Q: The target is restriction endonuclease subunit S from Planktothrix, possibly a single domain of it: MSIPPEIEALIEQINRELDEIEELATEGLTIANRFLVLFENNPIFLQISYFFNSVLLYVDKARRDTQNAREQLSQDISPLIISVVIQEVGEYLSTLKGEVSEAKSRTLTYRNRLENLQ

The starting minibinder is: VSFSSRFLSKFQSLFRSLFERLRSNSDGSTDEEASFWKNGNFDEFLRAVRRVVVREFGGDDEEFFLLL

Modelled complex:
Amino acid sequence: MSIPPEIEALIEQINRELDEIEELATEGLTIANRFLVLFENNPIFLQISYFFNSVLLYVDKARRDTQNAREQLSQDISPLIISVVIQEVGEYLSTLKGEVSEAKSRTLTYRNRLENLQ
Amino acid sequence: VSFSSRFLSKFQSLFRSLFERLRSNSDGSTDEEASFWKNGNFDEFLRAVRRVVVREFGGDDEEFFLLL
Repeated sequence: MSIPPEIEALIEQINRELDEIEELATEGLTIANRFLVLFENNPIFLQISYFFNSVLLYVDKARRDTQNAREQLSQDISPLIISVVIQEVGEYLSTLKGEVSEAKSRTLTYRNRLENLQ
Repeated sequence: VSFSSRFLSKFQSLFRSLFERLRSNSDGSTDEEASFWKNGNFDEFLRAVRRVVVREFGGDDEEFFLLL
């Protein structure tokens, strides 16, 4: 069964934003670790490091959830229920996309705070 | 070797452990951890991760995590 184009668009958007978040969080963690070398045990930079590590964990979770949704639609689905399954997956992915966009906004904010300190 | 280095090593080991739980399904978790792995809301995810991290590092010192 082929995945509907609207669902493919959601998956592509989610994956693109997750790649951007991963890049932002990796850059932010690198900066935070440099500050932790200079300012050992500083609670602000420890908390920022916690945030970026949590974001990277979230990205891996969100990638898995997105792939699971794709795999659910790739199975043979009864014609009796296929419209309901597509609608439920589409609503789930739309919710996930909004959550990922919020996570990106927060990650960007923290990364920008660190850049302004350099 | 500084205290900060030892803390960071343990901290990153904890996140690696949480990642492996995420991949293997958290069937043996507490109610809070079960909610953590099933929750889609980013803020709730961060709070659940914070609770697990604070517990694993030996304390409930919420001032350490005030930014989040």

A: All structures and binding outcomes here are computed predictions, with no experimental support.

Q: In the first round, does L8R+F64Y in the binder compromise recognition of the target?

A: No, predicted recognition improves, and this variant becomes the baseline. On the binder's first helix, R8 keeps the leucine's contact with target L36 and also reaches target L46, plausibly using its long aliphatic stem. On the third helix, Y64 shifts from target L46 to P43 while retaining a backbone hydrogen bond with Q47. Neither substitution can be credited alone.

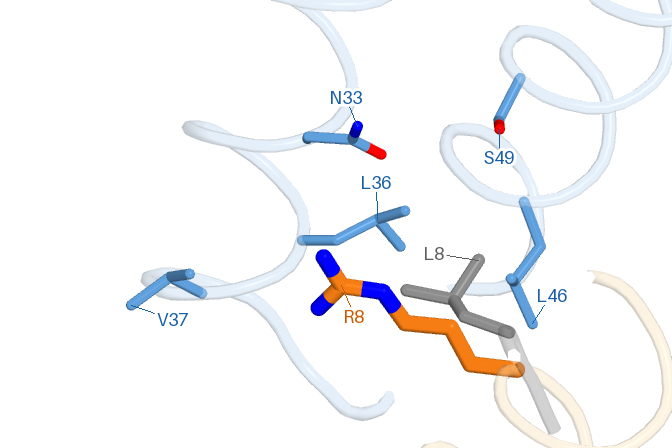
L8R is shown with target N33, L36, V37, L46 and S49, with the old side chain gray, the new one orange and target residues blue. These views use one predicted model apiece and draw its polar contacts as dashes; the description keeps to bonds found in a majority of the models.

Q: Does S4T+V49F lose or gain affinity relative to the baseline?

A: It loses a great deal of predicted affinity, with no reliable bound arrangement, so the baseline stays. Binder S4 hydrogen-bonds to the backbone of target E40, and binder V49 rests against target Y50. Extra bulk might crowd either spot.

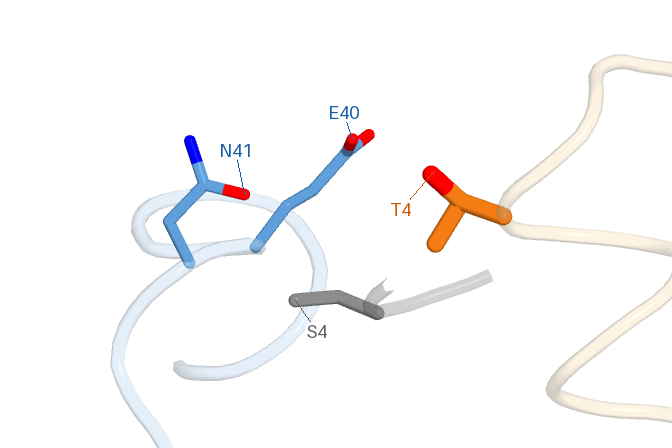
S4T is overlaid on the earlier design's pose, beside target E40 and N41.

Q: Is F19R predicted to be an improvement on the baseline?

A: Yes, an improvement, and it is carried forward. On the first helix, binder F19 lies against target L56, L57 and the acidic D60. Arginine still touches L57 and forms salt bridges with target E22 and D60. It probably suits this border between greasy and acidic surface because it offers both a hydrocarbon stem and a positive tip.

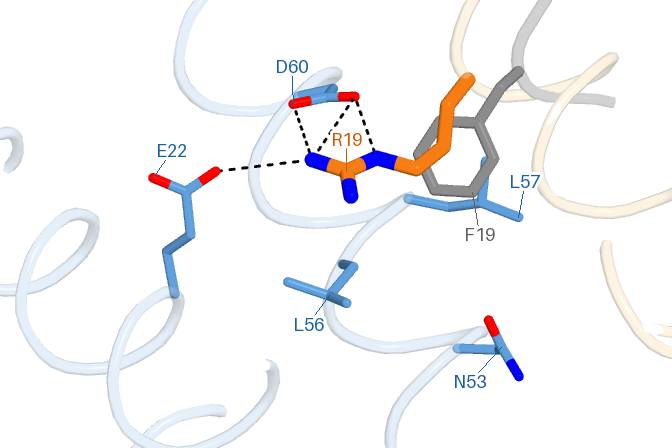
F19R is shown with target E22, N53, L56, L57 and D60.

Q: Does N25E+F42Y+F45E compromise recognition?

A: Yes, predicted recognition is badly compromised, with no credible complex, and the variant is dropped. In the baseline, the binder's loop residue N25 only grazes target R64. On the third helix, F42 nestles among target V55, Y58, A103 and R106, and F45 meets target L57, Y58 and K61. A hydroxyl or a charge in these largely nonpolar contacts could be costly, though the causes cannot be separated.

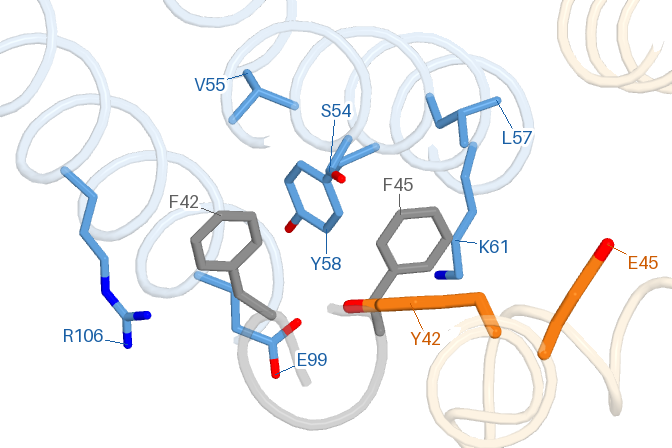
F42Y+F45E is overlaid on the earlier design's pose, with target S54, V55, L57, Y58, K61, E99 and R106.

Q: Does F15L+R19Q lose or gain affinity?

A: It loses heavily in the prediction, which finds no dependable placement, so the baseline stands. Binder F15 spans target Y50, N53 and L57, and leucine offers less surface. Glutamine lacks the charge behind R19's salt bridges with target E22 and D60.

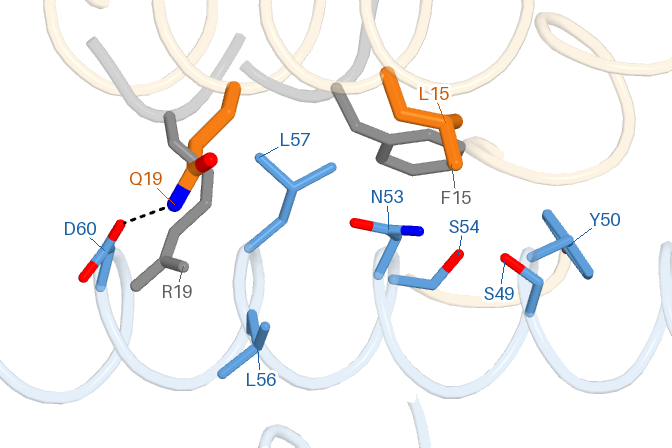
F15L+R19Q is shown with target S49, Y50, N53, S54, L56, L57 and D60.

Q: Is F15L alone predicted to be an improvement?

A: No, a step backward, and it is not kept. Binder L15 retains target N53 but loses Y50 and L57, suggesting that the broad ring is needed to bridge them. The setback is smaller than in the previous round, so R19Q probably adds to the damage there.

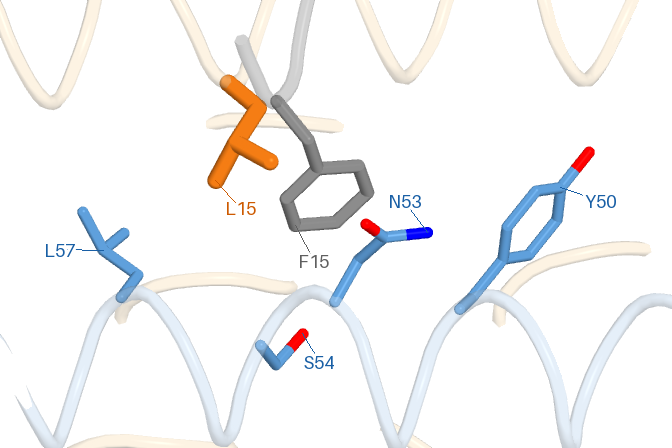
F15L is shown with target Y50, N53, S54 and L57.

Q: Does L18A compromise recognition?

A: Yes, severely in the prediction, so leucine stays. Alanine at this first-helix position still touches target L57, but binder V49 loses L57, binder V53 loses target Y50, and binder S2 loses a hydrogen bond to target E40. The leucine may therefore support the packing of the binder's helices as well as touching the target.

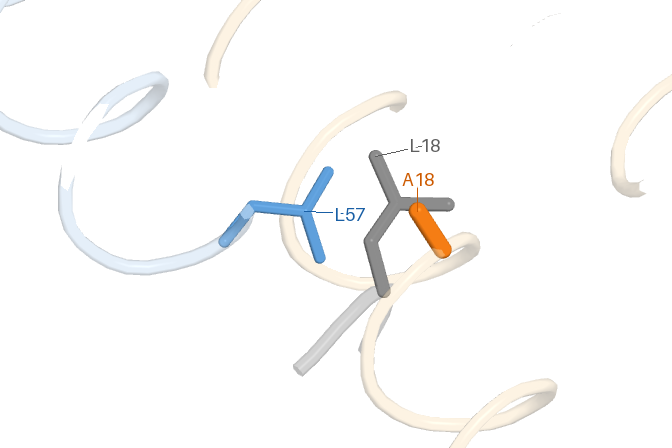
L18A is shown with target L57.

Q: Does R23L lose or gain affinity?

A: Neither, as predicted affinity is about the same, and the baseline keeps R23. That first-helix arginine forms a salt bridge with target D60, which leucine merely brushes. The bridge seems dispensable, perhaps because binder R19 also serves D60.

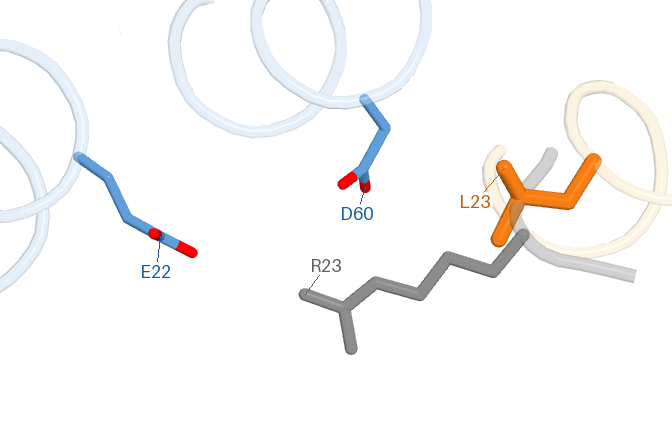
R23L is shown with target E22 and D60.

Q: Is R19E+V49I predicted to be an improvement?

A: No, a large step backward, without a convincing bound structure, and it is discarded. Glutamate replaces binder R19's attraction to target E22 and D60 with likely repulsion. Binder V49, which in this baseline touches target L57, also grows larger and may share the blame.

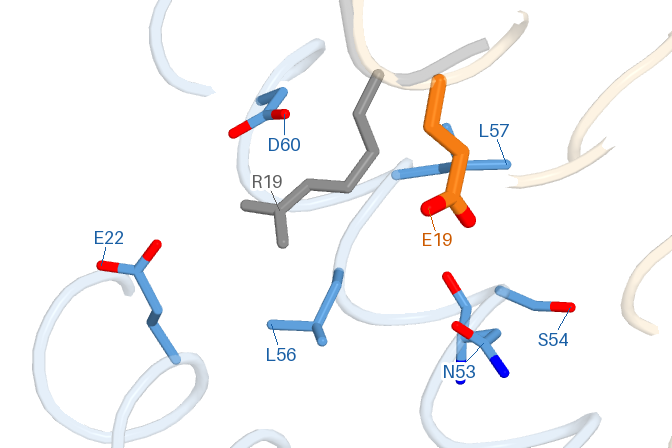
R19E is overlaid on the earlier design's pose, with target E22, N53, S54, L56, L57 and D60.

Q: Does R23K+F45V+L68R compromise recognition?

A: Yes, predicted recognition collapses, leaving no trustworthy complex, so the baseline holds. Lysine preserves binder R23's charge near target D60. Valine, however, removes the F45 ring from target L57, Y58 and K61, and arginine puts a charge where the binder's terminal L68 meets target Y50. Lost hydrophobic contact is a plausible cause, but no substitution is isolated.

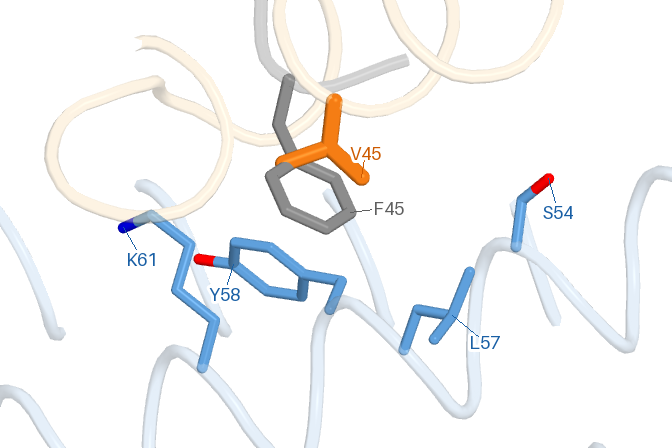
F45V is shown with target S54, L57, Y58 and K61.

Q: Does L22F lose or gain affinity?

A: Neither gain nor loss is predicted, and L22 stays in the baseline. On the first helix, the leucine touches target L57, whereas phenylalanine lies against target D60 and K61. The larger side chain appears to trade one contact patch for another without net benefit.

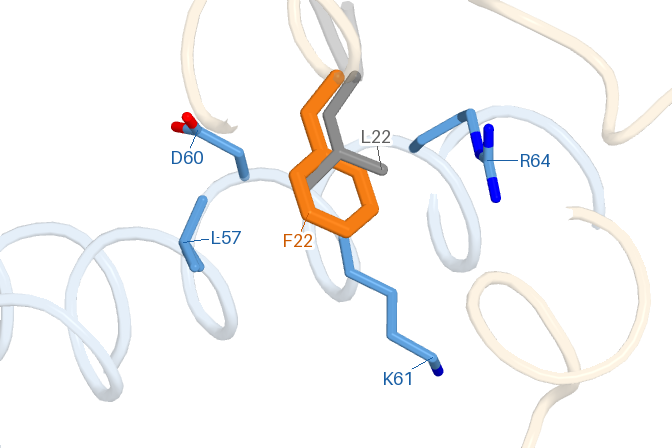
L22F is shown with target L57, D60, K61 and R64.

Q: Is R23K+N41L predicted to be an improvement?

A: No, it is far worse, with no reliable binding mode, and is set aside. Binder R23 pairs with target D60, while the binder's loop residue N41 only skims target E99. Leucine may suit that polar loop poorly. Still, both variants containing R23K fare badly, so lysine cannot be cleared, even though leucine is tolerated at 23.

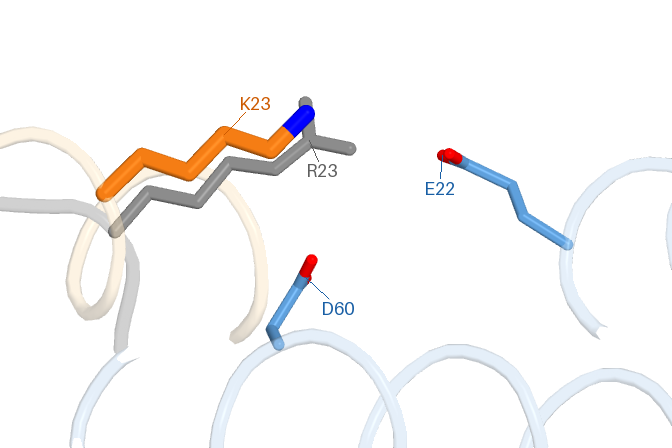
R23K is shown with target E22 and D60.

Q: Does N41S+R50K compromise recognition?

A: No, predicted recognition is essentially unaffected, and the baseline is unchanged. Binder S41 touches target E99 as lightly as asparagine does. On the third helix, binder K50 forms a backbone hydrogen bond with target Y50, which arginine only grazes. Both substitutions preserve the general chemistry at marginal contacts, which may explain the tie.

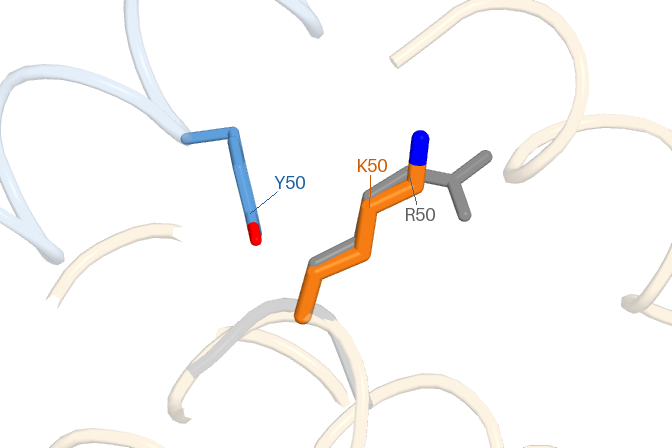
R50K is shown with target Y50.

Q: Does F36V+Y64F lose or gain affinity?

A: It gains predicted affinity and becomes the baseline. On the binder's second helix, F36 has no persistent target contact, and valine lightly touches target L57 and K61. Binder position 64 returns to phenylalanine and loses its faint contact with target L46. Elsewhere, binder R8 gains target N33 and F15 gains target S54, while R19 loses its bridge to target E22. These contacts do not clearly explain the gain.

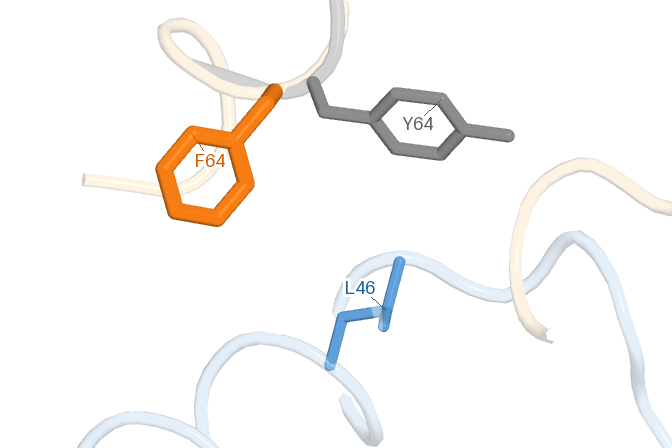
Y64F is shown with target L46.

Q: Is F15Q predicted to be an improvement?

A: No, a large step backward, with no credible docking, so F15 stays. Its ring covers target Y50, N53, S54 and L57. Glutamine is polar and lacks that flat face. Together with the F15L result, this suggests that both size and hydrophobicity matter here.

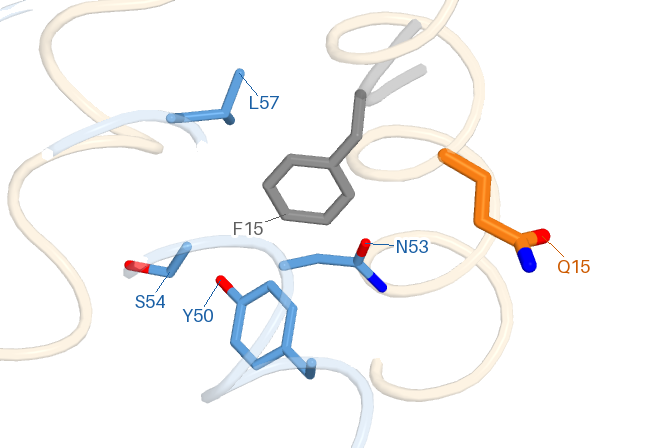
F15Q is shown with target Y50, N53, S54 and L57.

Q: Does F7L+N41T compromise recognition?

A: No, predicted recognition improves, and both substitutions enter the baseline. On the first helix, binder L7 touches target L46 just as phenylalanine does, and binder T41 keeps asparagine's contact with target E99. With the same partners before and after, the contacts explain little and credit neither substitution.

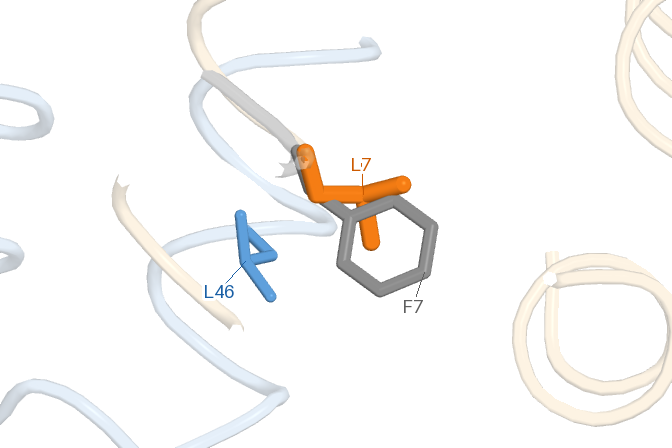
F7L is shown with target L46.

Q: Does L22A+R55K+L67N lose or gain affinity?

A: It gains predicted affinity and is kept. In this baseline, binder L22 touches target D60, K61 and R64, and alanine keeps only D60. On the third helix, position 55 has no lasting target contact either way, and N67 gives up leucine's backbone hydrogen bond with target Q47. Meanwhile, binder R19 regains its salt bridge with target E22, R23 settles against D60, and N25 meets target R64. Alanine may give its neighbors room, but its effect is not isolated.

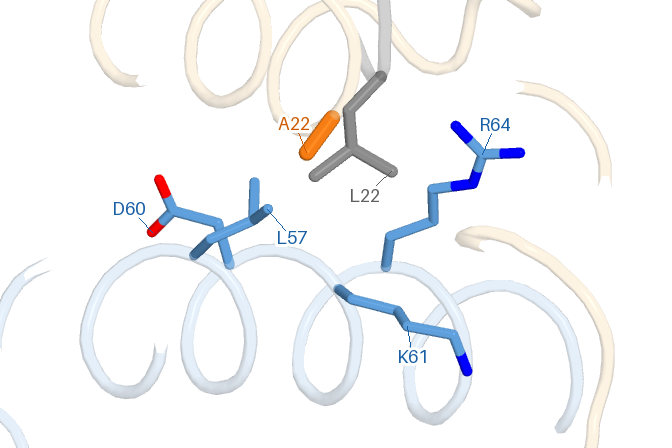
L22A is shown with target L57, D60, K61 and R64.

Q: Which design is best overall?

A: That last variant, which is predicted to be far better than the start and has a confidently modelled interface. It carries F7L+L8R+F19R+L22A+F36V+N41T+R55K+L67N.

Its sequence is: VSFSSRLRSKFQSLFRSLRERARSNSDGSTDEEASVWKNGTFDEFLRAVRRVVVKEFGGDDEEFFLNL

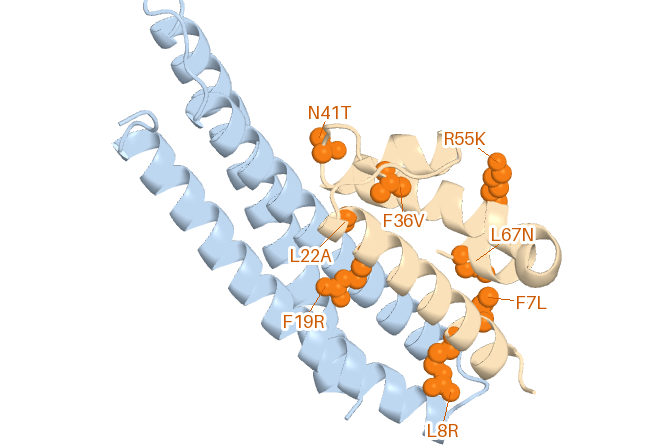
The final complex shows the target in pale blue, the binder in pale orange and side chains that differ from the start as orange spheres.

Q: What does this target want from a binder?

A: The predictions favor a hydrophobic core over the target helix running from L46 to K61. Binder F15 supplies a broad ring across target Y50, N53, S54 and L57, with a full-sized L18 beside it. Binder F42 and F45 flank target Y58, though they are only changed alongside other positions. Binder L7, R8, F11 and F64 cover the end around target L36 and L46, and W37 lies over target L57, K61 and R64.

Around the core, the predictions favor complementary charge, most clearly binder R19 against target E22 and D60. The final model also pairs binder D27 with target R64 and binder D43 with target R106, although neither is varied. Binder position 22 accepts large or small side chains, and small polar residues fit at 41.

The predictions argue against shrinking binder F15 or L18, making F15 polar, or putting glutamine or glutamate at 19. More tentatively, because these changes come only in combinations, they disfavor replacing the rings at 42 and 45, enlarging V49, and placing lysine at 23 or leucine at 41.